How can a binder grip a surface that mixes aromatic rings and prolines with polar side chains and exposed backbone? The rings need close nonpolar company, while any polar group taken out of water needs a new hydrogen-bond partner. This is the problem posed to a 120-residue nanobody by the strands and loops of a KTSC domain-containing protein from Bacteriovoracales.

Target sequence: MKKLLCLALLLFLTQKIWAQEERHRVIDGQINWGPFVNCEIYNDSHRRMSVIDYQYTIKYTNGFQRVFNYKCQFGCEVPSFDFQRFSGPRNHPNIMHASCRAHVFKERRHRRN

Starting nanobody: QVQLQESGGGLVQPGGSLRLSCAASGFTSSDYVMSWVRQAPGEGREWVSSIWWDDGSIFYAKSVKGRFTIARDNVKNTLYLLMDSLKSDDTAVYYCAKVVRFGNRQLESWGQGTQVTVSS

Predicted complex (target, then binder):
């Protein structure tokens, strides 16, 4: 009886772990202009979403293009139906266009038993 | 602890001018940017202008460029915003902010704000 109960608990725990399997996605952000070129990442769901890393593409008035890559170090969760703002490179007067995107985890809702 | 105190707000007619001041205390020189940010009634905060303390680089929002001038006095640790050709949609509470990059975030210290009202 004790071995069957332990096995049942182990199977139950493994099911819960897999039901919370992470999903990796790349989503577009919205540029928020300030002293920095910031990236706003929106969570359109009830599920937990975290930013792993994010990237800016900046085009300058002289036609030059530069890519900036950042890893998220802290405060990486994006609240449900809200946005989180991530700091990027310094703003410059000669930026013609900026865009950003983020690599995110969006967890699945774990299955209720 | 950083303390920021704005002053110089008031009531002014359209086309008028104001000079805002922001006295700073309680911090040492470091890599940071000083900013003016405004908030009109019922609206979110809108970035107005910034100056980088290390190299003096100056930036303006499109809505105020050519009308507003940001300036600093390093000896007095004072930030200024000279506002010319004021319009009714410039009506807002104006905040002085110290902004520091910290990893993927900005750390912000805010003043209490000073009211600017542009009406005839």
């Amino acid at each position: 009886m004790k071995k069957l109960l332990c096995l049942a608990l182990l199977l139950f725990l493994t099911q819960k772990i897999w039901a919370q399997e992470e999903r990796h996605r790349v989503i577009d952000g919205q540029i928020n202009w300030g002293p920095f070129v910031n990236c706003e990442i929106y969570n359109d769901s009830h599920r937990r979403m975290s930013v792993i890393d994010y990237q800016y593409t900046i085009k300058y008035t002289n036609g030059f293009q530069r890519v900036f890559n950042y890893k998220c170090q802290f405060g990486c969760e994006v609240p449900s139906f809200d946005f989180q703002r991530f700091s990027g490179p310094r703003n410059h007067p000669n930026i013609m266009h900026a865009s950003c995107r983020a690599h995110v985890f969006k967890e699945r809702r774990h299955r209720r038993n | 602890q950083v303390q920021l105190q704005e002053s110089g707000g008031g009531l002014v007619q359209p086309g008028g001018s104001l000079r805002l001041s922001c006295a700073a205390s309680g911090f040492t020189s470091s890599d940071y940017v000083m900013s003016w940010v405004r908030q009109a009634p019922g609206e979110g905060r809108e970035w107005v202008s910034s100056i980088w303390w290390d190299d003096g680089s100056i930036f303006y929002a499109k809505s105020v460029k050519g009308r507003f001038t940001i300036a600093r006095d390093n000896v007095k640790n004072t930030l200024y915003l000279l506002m010319d050709s004021l319009k009714s949609d410039d009506t807002a509470v104006y905040y002085c902010a110290k902004v520091v990059r910290f990893g993927n975030r900005q750390l912000e210290s805010w003043g209490q704000g000073t009211q600017v009202t542009v009406s005839s």

All structures here are computed, so every effect on binding is a prediction rather than a measurement. Numbering runs sequentially along each chain and follows no antibody scheme.

At the start, binder V33, W47, S50 and W52 surround target P35, and binder D54 and D55 form salt bridges with target R90. The binder's third variable loop, CDR3, stretches from target F36 to F74. Each design modifies the running best, initially this starting nanobody.

Q: Is F59H with N104R harmful or helpful?

A: Harmful, the prediction suggests. In CDR2, binder F59 rests on target N91, H92 and P93, while N104 in CDR3 hydrogen-bonds to the backbone of target Q73 and F74. Arginine may be too long for that niche, but the variant has no reliable pose, and neither substitution can be blamed alone.

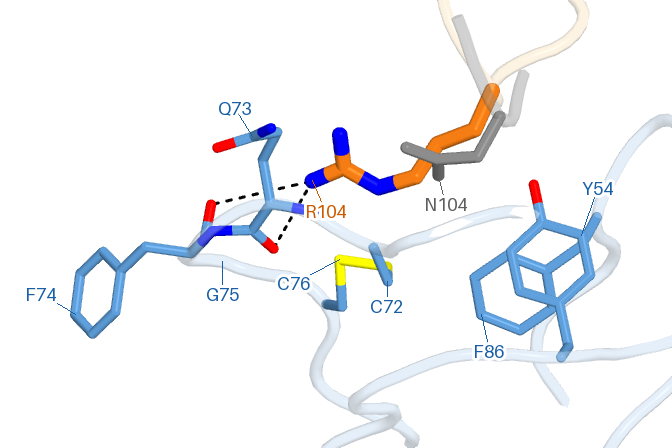
N104R is shown with the old side chain gray, the new one orange, and target residues including Y54, C72 and F86 blue. In every panel, a dashed line is a polar contact in that particular model; the discussion ignores those that don't recur across predictions.

Q: Is the F102V, R105S variant worse at binding the target than the running best?

A: Yes, it is predicted to be worse. Binder F102 and R105 both lean on target F74 from CDR3, and the arginine also hydrogen-bonds to target Q84 and the G75 backbone. Shorter side chains plausibly leave this patch uncovered, though the variant cannot be placed with confidence.

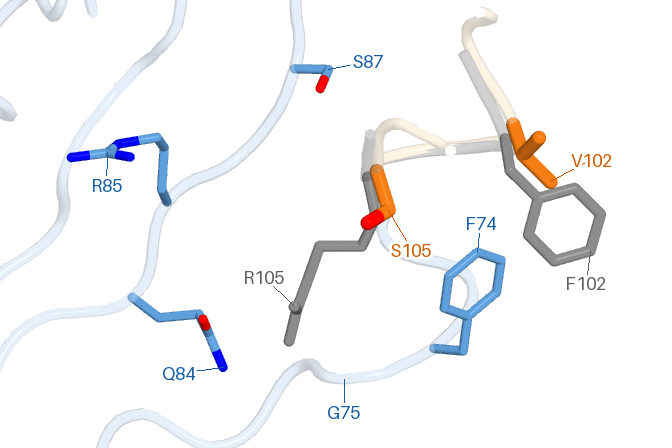
R105S and F102V appear with target F74, G75 and Q84.

Q: Had the binder carried N104D and R105K, would it hold the target more firmly?

A: No, less firmly, as modelled. Binder D104 keeps the asparagine's backbone bonds and adds a hydrogen bond to target Y54. Binder K105 trades a bond to target Q84 for one to the R85 backbone, and binder Q106 lets go of target N38. Partly burying the aspartate's charge may be costly, but its effect is not isolated.

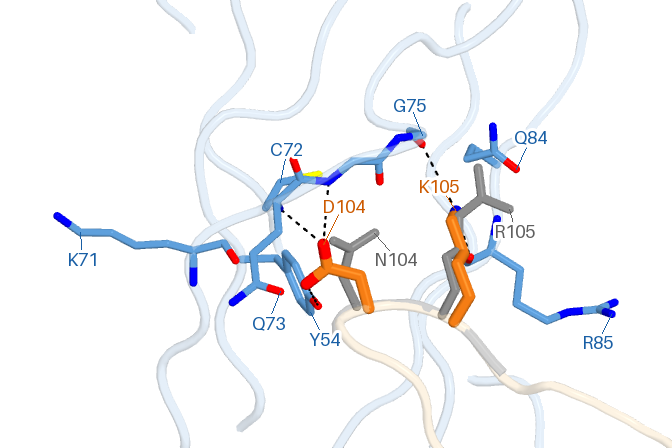
N104D and R105K appear with target Y54, Q73, Q84 and R85.

Q: Does R105K with Q106N improve binding to the target?

A: Yes, by a large predicted margin. Binder K105 keeps the arginine's contacts with target F74, G75 and Q84, and adds packing on F86 and a bond to the R85 backbone. Binder N106, a carbon shorter than glutamine, still meets target F36 and N38 and now bonds to S87. Binder V99 also gains contact with target F36. Together the shorter side chains seem to seat CDR3 more closely, and this design becomes the running best.

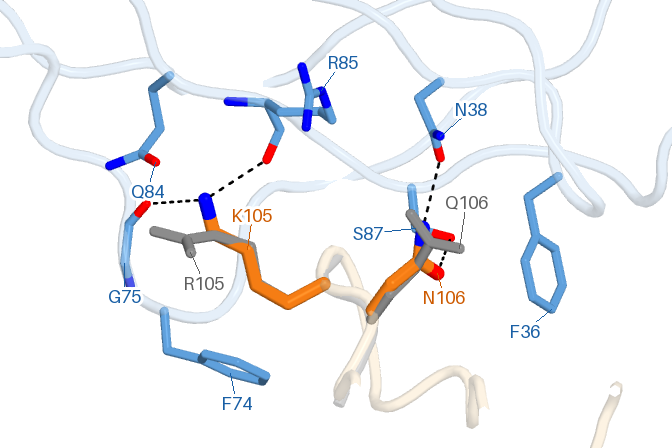
R105K and Q106N appear with target N38, Q84, R85 and S87.

Q: Does the S35K, V99K variant retain, exceed or fall short of the binding of the running best?

A: It is predicted to fall far short. Binder S35 in CDR1 only grazes target P35, while binder V99 in CDR3 sits against target P35 and F36. No dependable pose emerges, but long, charged lysines probably suit this nonpolar spot poorly.

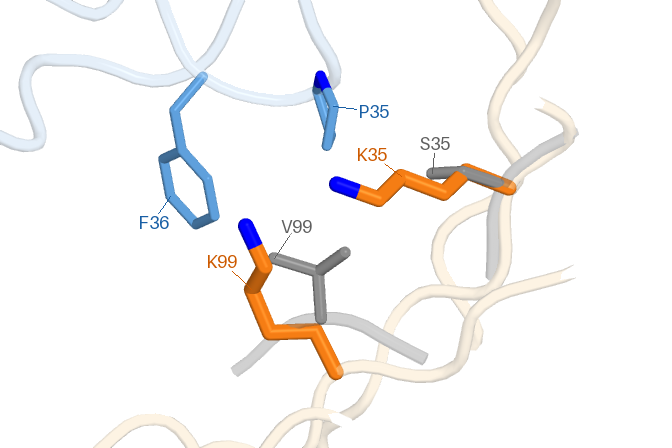
V99K and S35K appear with target P35 and F36, with the variant laid onto the earlier design's pose.

Q: Is F102V with N104F harmful or helpful?

A: Very harmful, by prediction. Binder V102 loses the phenylalanine's hold on target F74. Binder F104 packs against target C72, G75, C76 and F86, but its ring cannot replace the asparagine's bonds to the Q73 and F74 backbone. Binder K105 also parts from target F74 and G75, suggesting that the grip on this whole loop suffers.

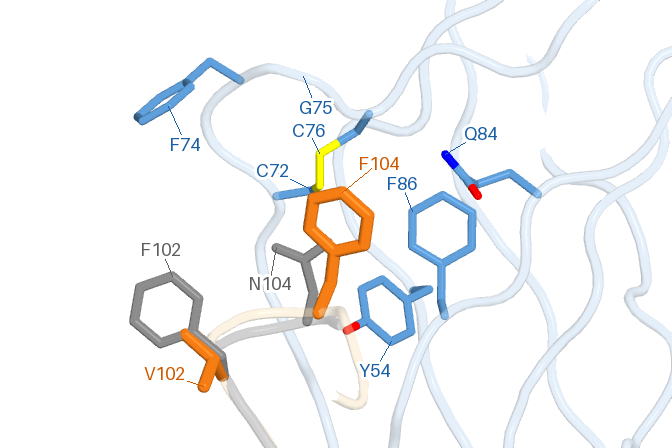
N104F and F102V appear with target C72, F74, C76 and F86.

Q: Is the W52F, V99R variant worse at binding than the running best?

A: Yes, far worse in the model. Binder W52 in CDR2 and V99 originally share target P35 and F36. The variant docks differently, with F52 on target P93 and R99 among target W33, N91, H92, I95 and M96. A smaller ring and an added charge may together undo the original fit.

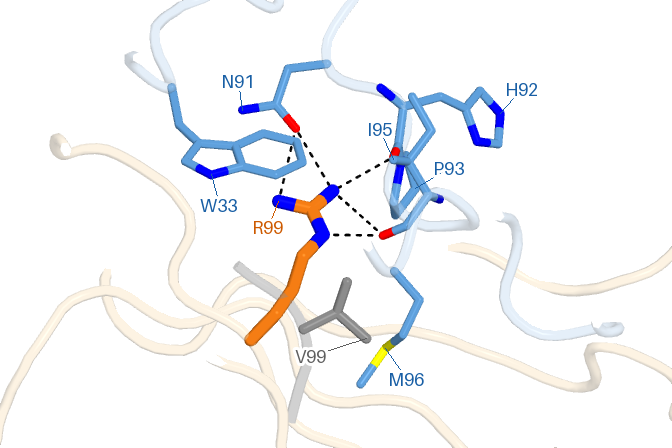
V99R appears with target W33, N91, I95 and M96, with the old binder laid onto the new pose.

Q: With R101N and N106F, would the binder hold on more firmly?

A: No, it is expected to hold much less firmly. In CDR3, binder R101 lies along target F36, Y70 and S87 and bonds to the G88 backbone, while binder N106 bonds to target N38 and S87. Asparagine lacks arginine's reach, and a phenyl ring cannot make those bonds. Either could matter, but the variant's pose is uncertain.

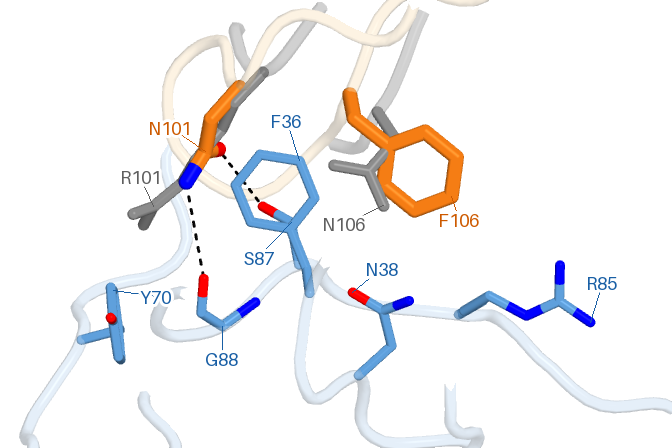
R101N and N106F appear with target F36, N38, Y70 and S87.

Q: Does F59D with N104P improve binding?

A: No, it makes predicted binding much worse. Aspartate removes the binder ring resting on target N91 and P93. Proline lacks both the side-chain amide and the backbone NH of binder N104, so it may disrupt the bonds to target Q73, F74 and S87. There is no trustworthy pose to confirm this.

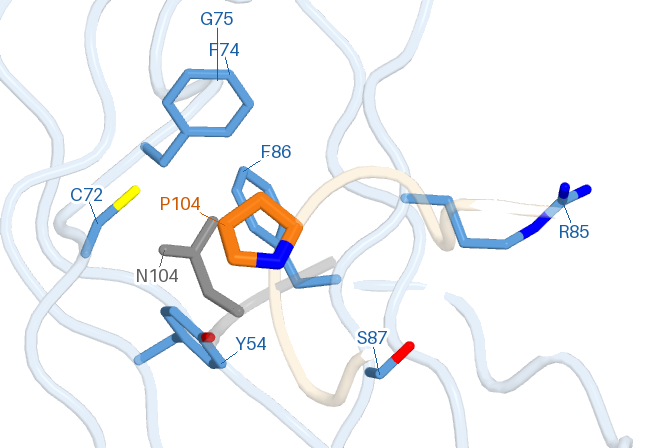
N104P appears with target Y54, C72, F74 and S87.

Q: Does the D55Y, K105T variant retain, exceed or fall short of the running best's binding?

A: It falls far short in the prediction. Binder D55 only brushes target R90 in the running best, and tyrosine finds no lasting partner. Binder T105 touches target F74 but loses the lysine's ties to G75, Q84, R85 and F86, probably for lack of reach. Binder W52 also slips off target P35.

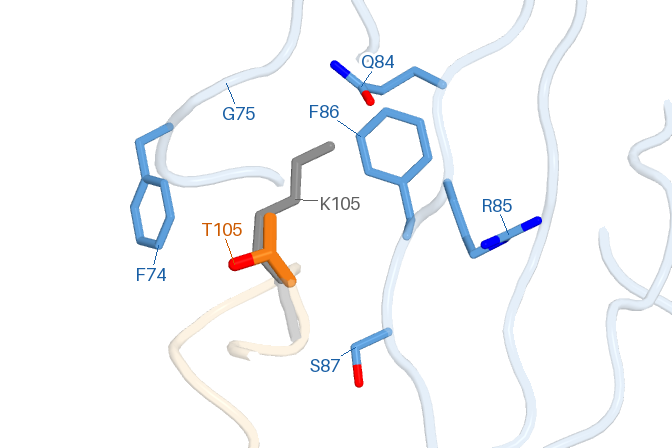
K105T appears with target F74, G75, Q84 and R85.

Q: Is W52Y with V99W harmful or helpful?

A: Strongly harmful, as computed. Binder Y52 keeps target R90 and bonds to the P35 backbone, but gives up the tryptophan's packing on P35 and F36. Binder W99 also misses target F36, although binder V33 now reaches it, and binder F59 leaves target N91. Shape seems to matter here as well as nonpolar character.

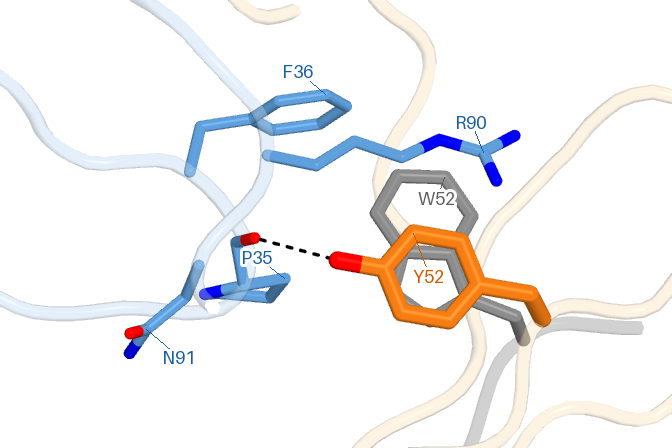
W52Y appears with target P35, F36, R90 and N91.

Q: Is the R101P, N106W variant a worse binder than the running best?

A: Yes, it is predicted to be much worse. Of the arginine's partners, binder P101 keeps only target F36. Binder W106 spreads over target N38, R85, F86 and S87 without the asparagine's hydrogen bonds. New bonds from the backbone of binder G103 and N104 to target S87 apparently fail to compensate.

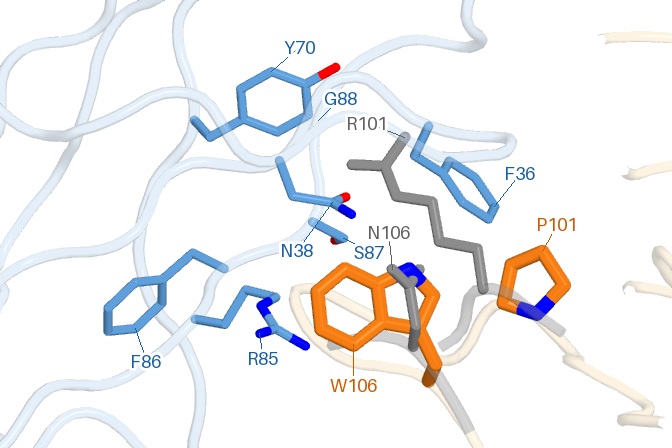
N106W and R101P appear with target F36, N38, Y70 and S87.

Q: Had the binder carried D54W and F59T, would its grip be firmer?

A: No, its modelled grip is far weaker. Binder W54 gives up the salt bridge to target R90 and lands on P35 and F36. The pose shifts, with binder T59 meeting target Q84 instead of N91 and P93, and CDR3 losing packing on target C72, Q84 and F86. The original residues may help set the binder's orientation.

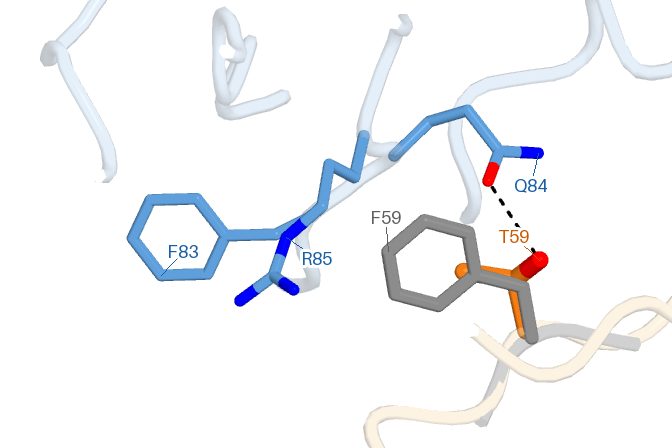
F59T appears with target F83, Q84 and R85, with the old binder laid onto the new pose.

Q: Does S57E with F59Q improve binding?

A: Yes, predicted binding improves. In CDR2, binder S57 has no stable partner, whereas E57 forms a salt bridge with target R90, bonds to H92 and rests on P93. Binder Q59 exchanges the ring's contact with target P93 for H92 and adds a bond to the N91 backbone. Long polar side chains appear to suit this loop, although binder K105 loses its packing on target Q84. Both substitutions join the running best.

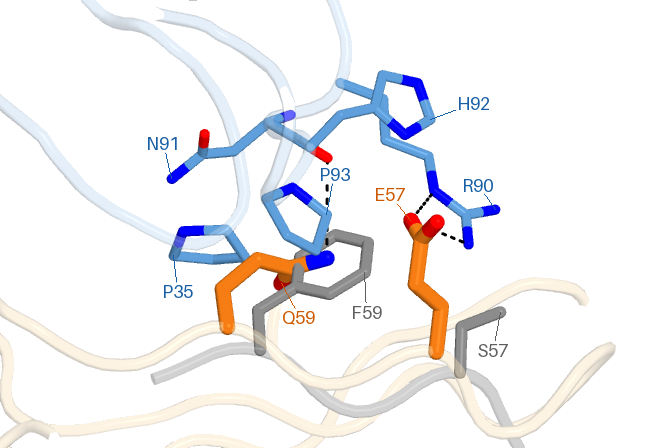
F59Q and S57E appear with target R90, N91, H92 and P93.

Q: Does the N104S, K105N variant retain, exceed or fall short of the binding of the running best?

A: It is expected to fall short. Binder S104 gains a bond to target Y54 but loses F86 and the F74 backbone. Binder N105 keeps only the bond to the target R85 backbone, suggesting it is too short. Farther away, binder Q59 gains a bond to the target P35 backbone, but binder S50 leaves P35, and binder E57 leaves target H92 and P93.

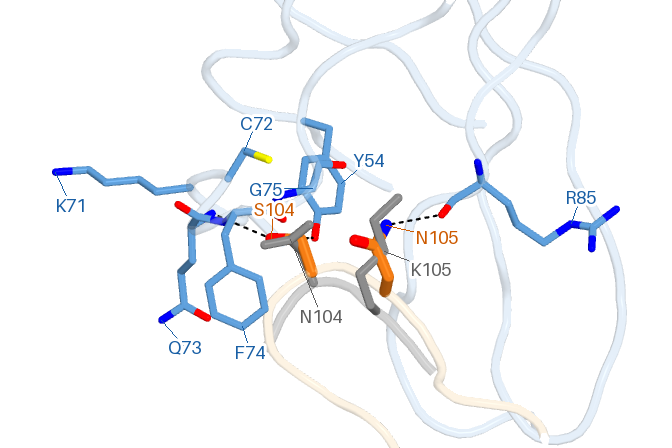
N104S and K105N appear with target Y54, Q73, F74 and R85.

Q: Is W52Q with K105Q harmful or helpful?

A: Very harmful, the model indicates. Binder Q52 retains target R90 but loses P35 and F36, while binder Q105 touches only target F74, with none of the lysine's hydrogen bonds. Binder V33 picks up target F36, and binder E57 loses packing on target R90. Glutamine seems a poor stand-in for a broad ring or a charged tip.

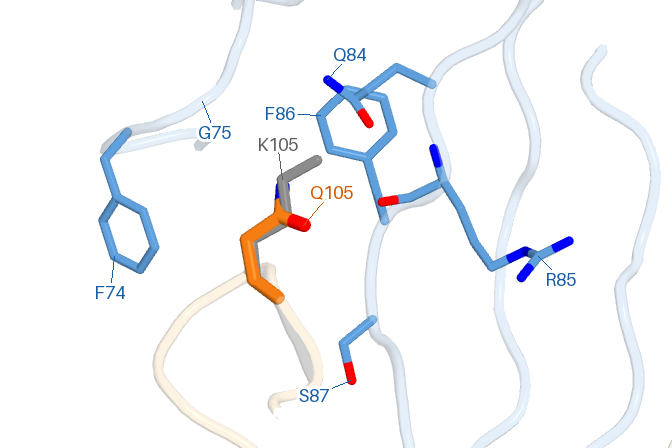
K105Q appears with target F74, G75, Q84 and R85.

Q: Is the K105R, N106Q variant worse at binding than the running best?

A: Yes, it is computed to be worse. With these starting residues restored, binder R105 lacks the lysine's contacts with target R85 and F86, and binder Q106 rests on target F36 without bonding to N38 or S87. The reversal supports the lysine and asparagine as a pair, without separating their contributions.

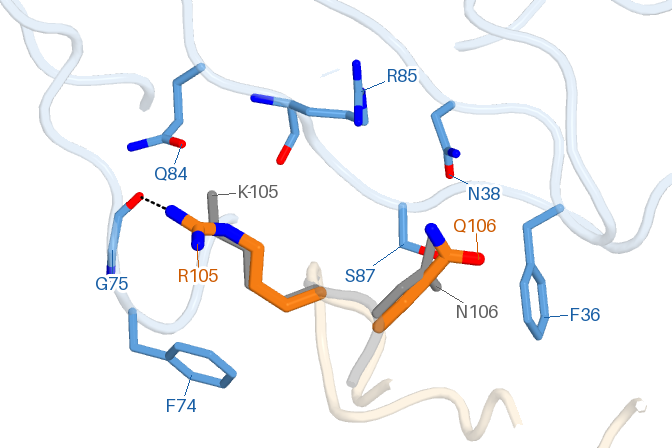
K105R and N106Q appear with target F36, N38, R85 and S87.

The best design overall carries S57E, F59Q, R105K and Q106N. It is predicted to bind far better than the start, and its interface is modelled with confidence.

Final sequence: QVQLQESGGGLVQPGGSLRLSCAASGFTSSDYVMSWVRQAPGEGREWVSSIWWDDGEIQYAKSVKGRFTIARDNVKNTLYLLMDSLKSDDTAVYYCAKVVRFGNKNLESWGQGTQVTVSS

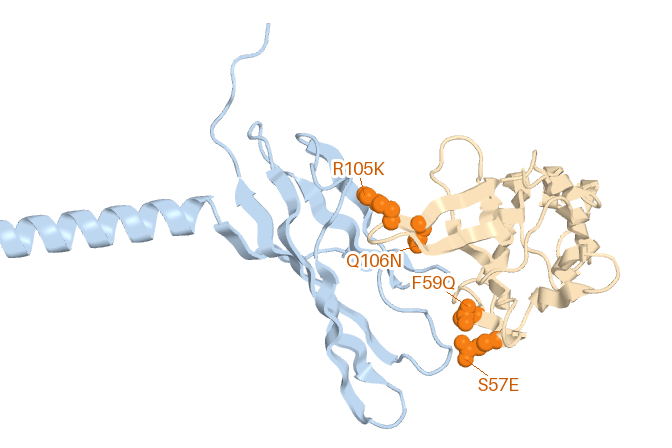
The final complex shows the target pale blue and the binder pale orange, with the side chains that differ from the start as orange spheres.

The predictions favor a binder that covers target P35 and F36 with well-fitted nonpolar side chains, notably W52 and V99, supported by V33, W47 and S50. Facing the target loop from R90 to P93, they favor acids at binder positions 54, 55 and 57, together with glutamine at 59. In CDR3, they favor a long R101, an aromatic F102 against target F74, and N104, K105 and N106, which hydrogen-bond to the target's backbone and to its N38, Q84 and S87 side chains.

Because the substitutions come in pairs, preferences at single positions remain inferences. Within that limit, the predictions argue against charge or bulk at binder position 99, smaller residues at 52, 101 or 102, aromatic rings at 106, short or neutral side chains at 105, and giving up the asparagine at 104.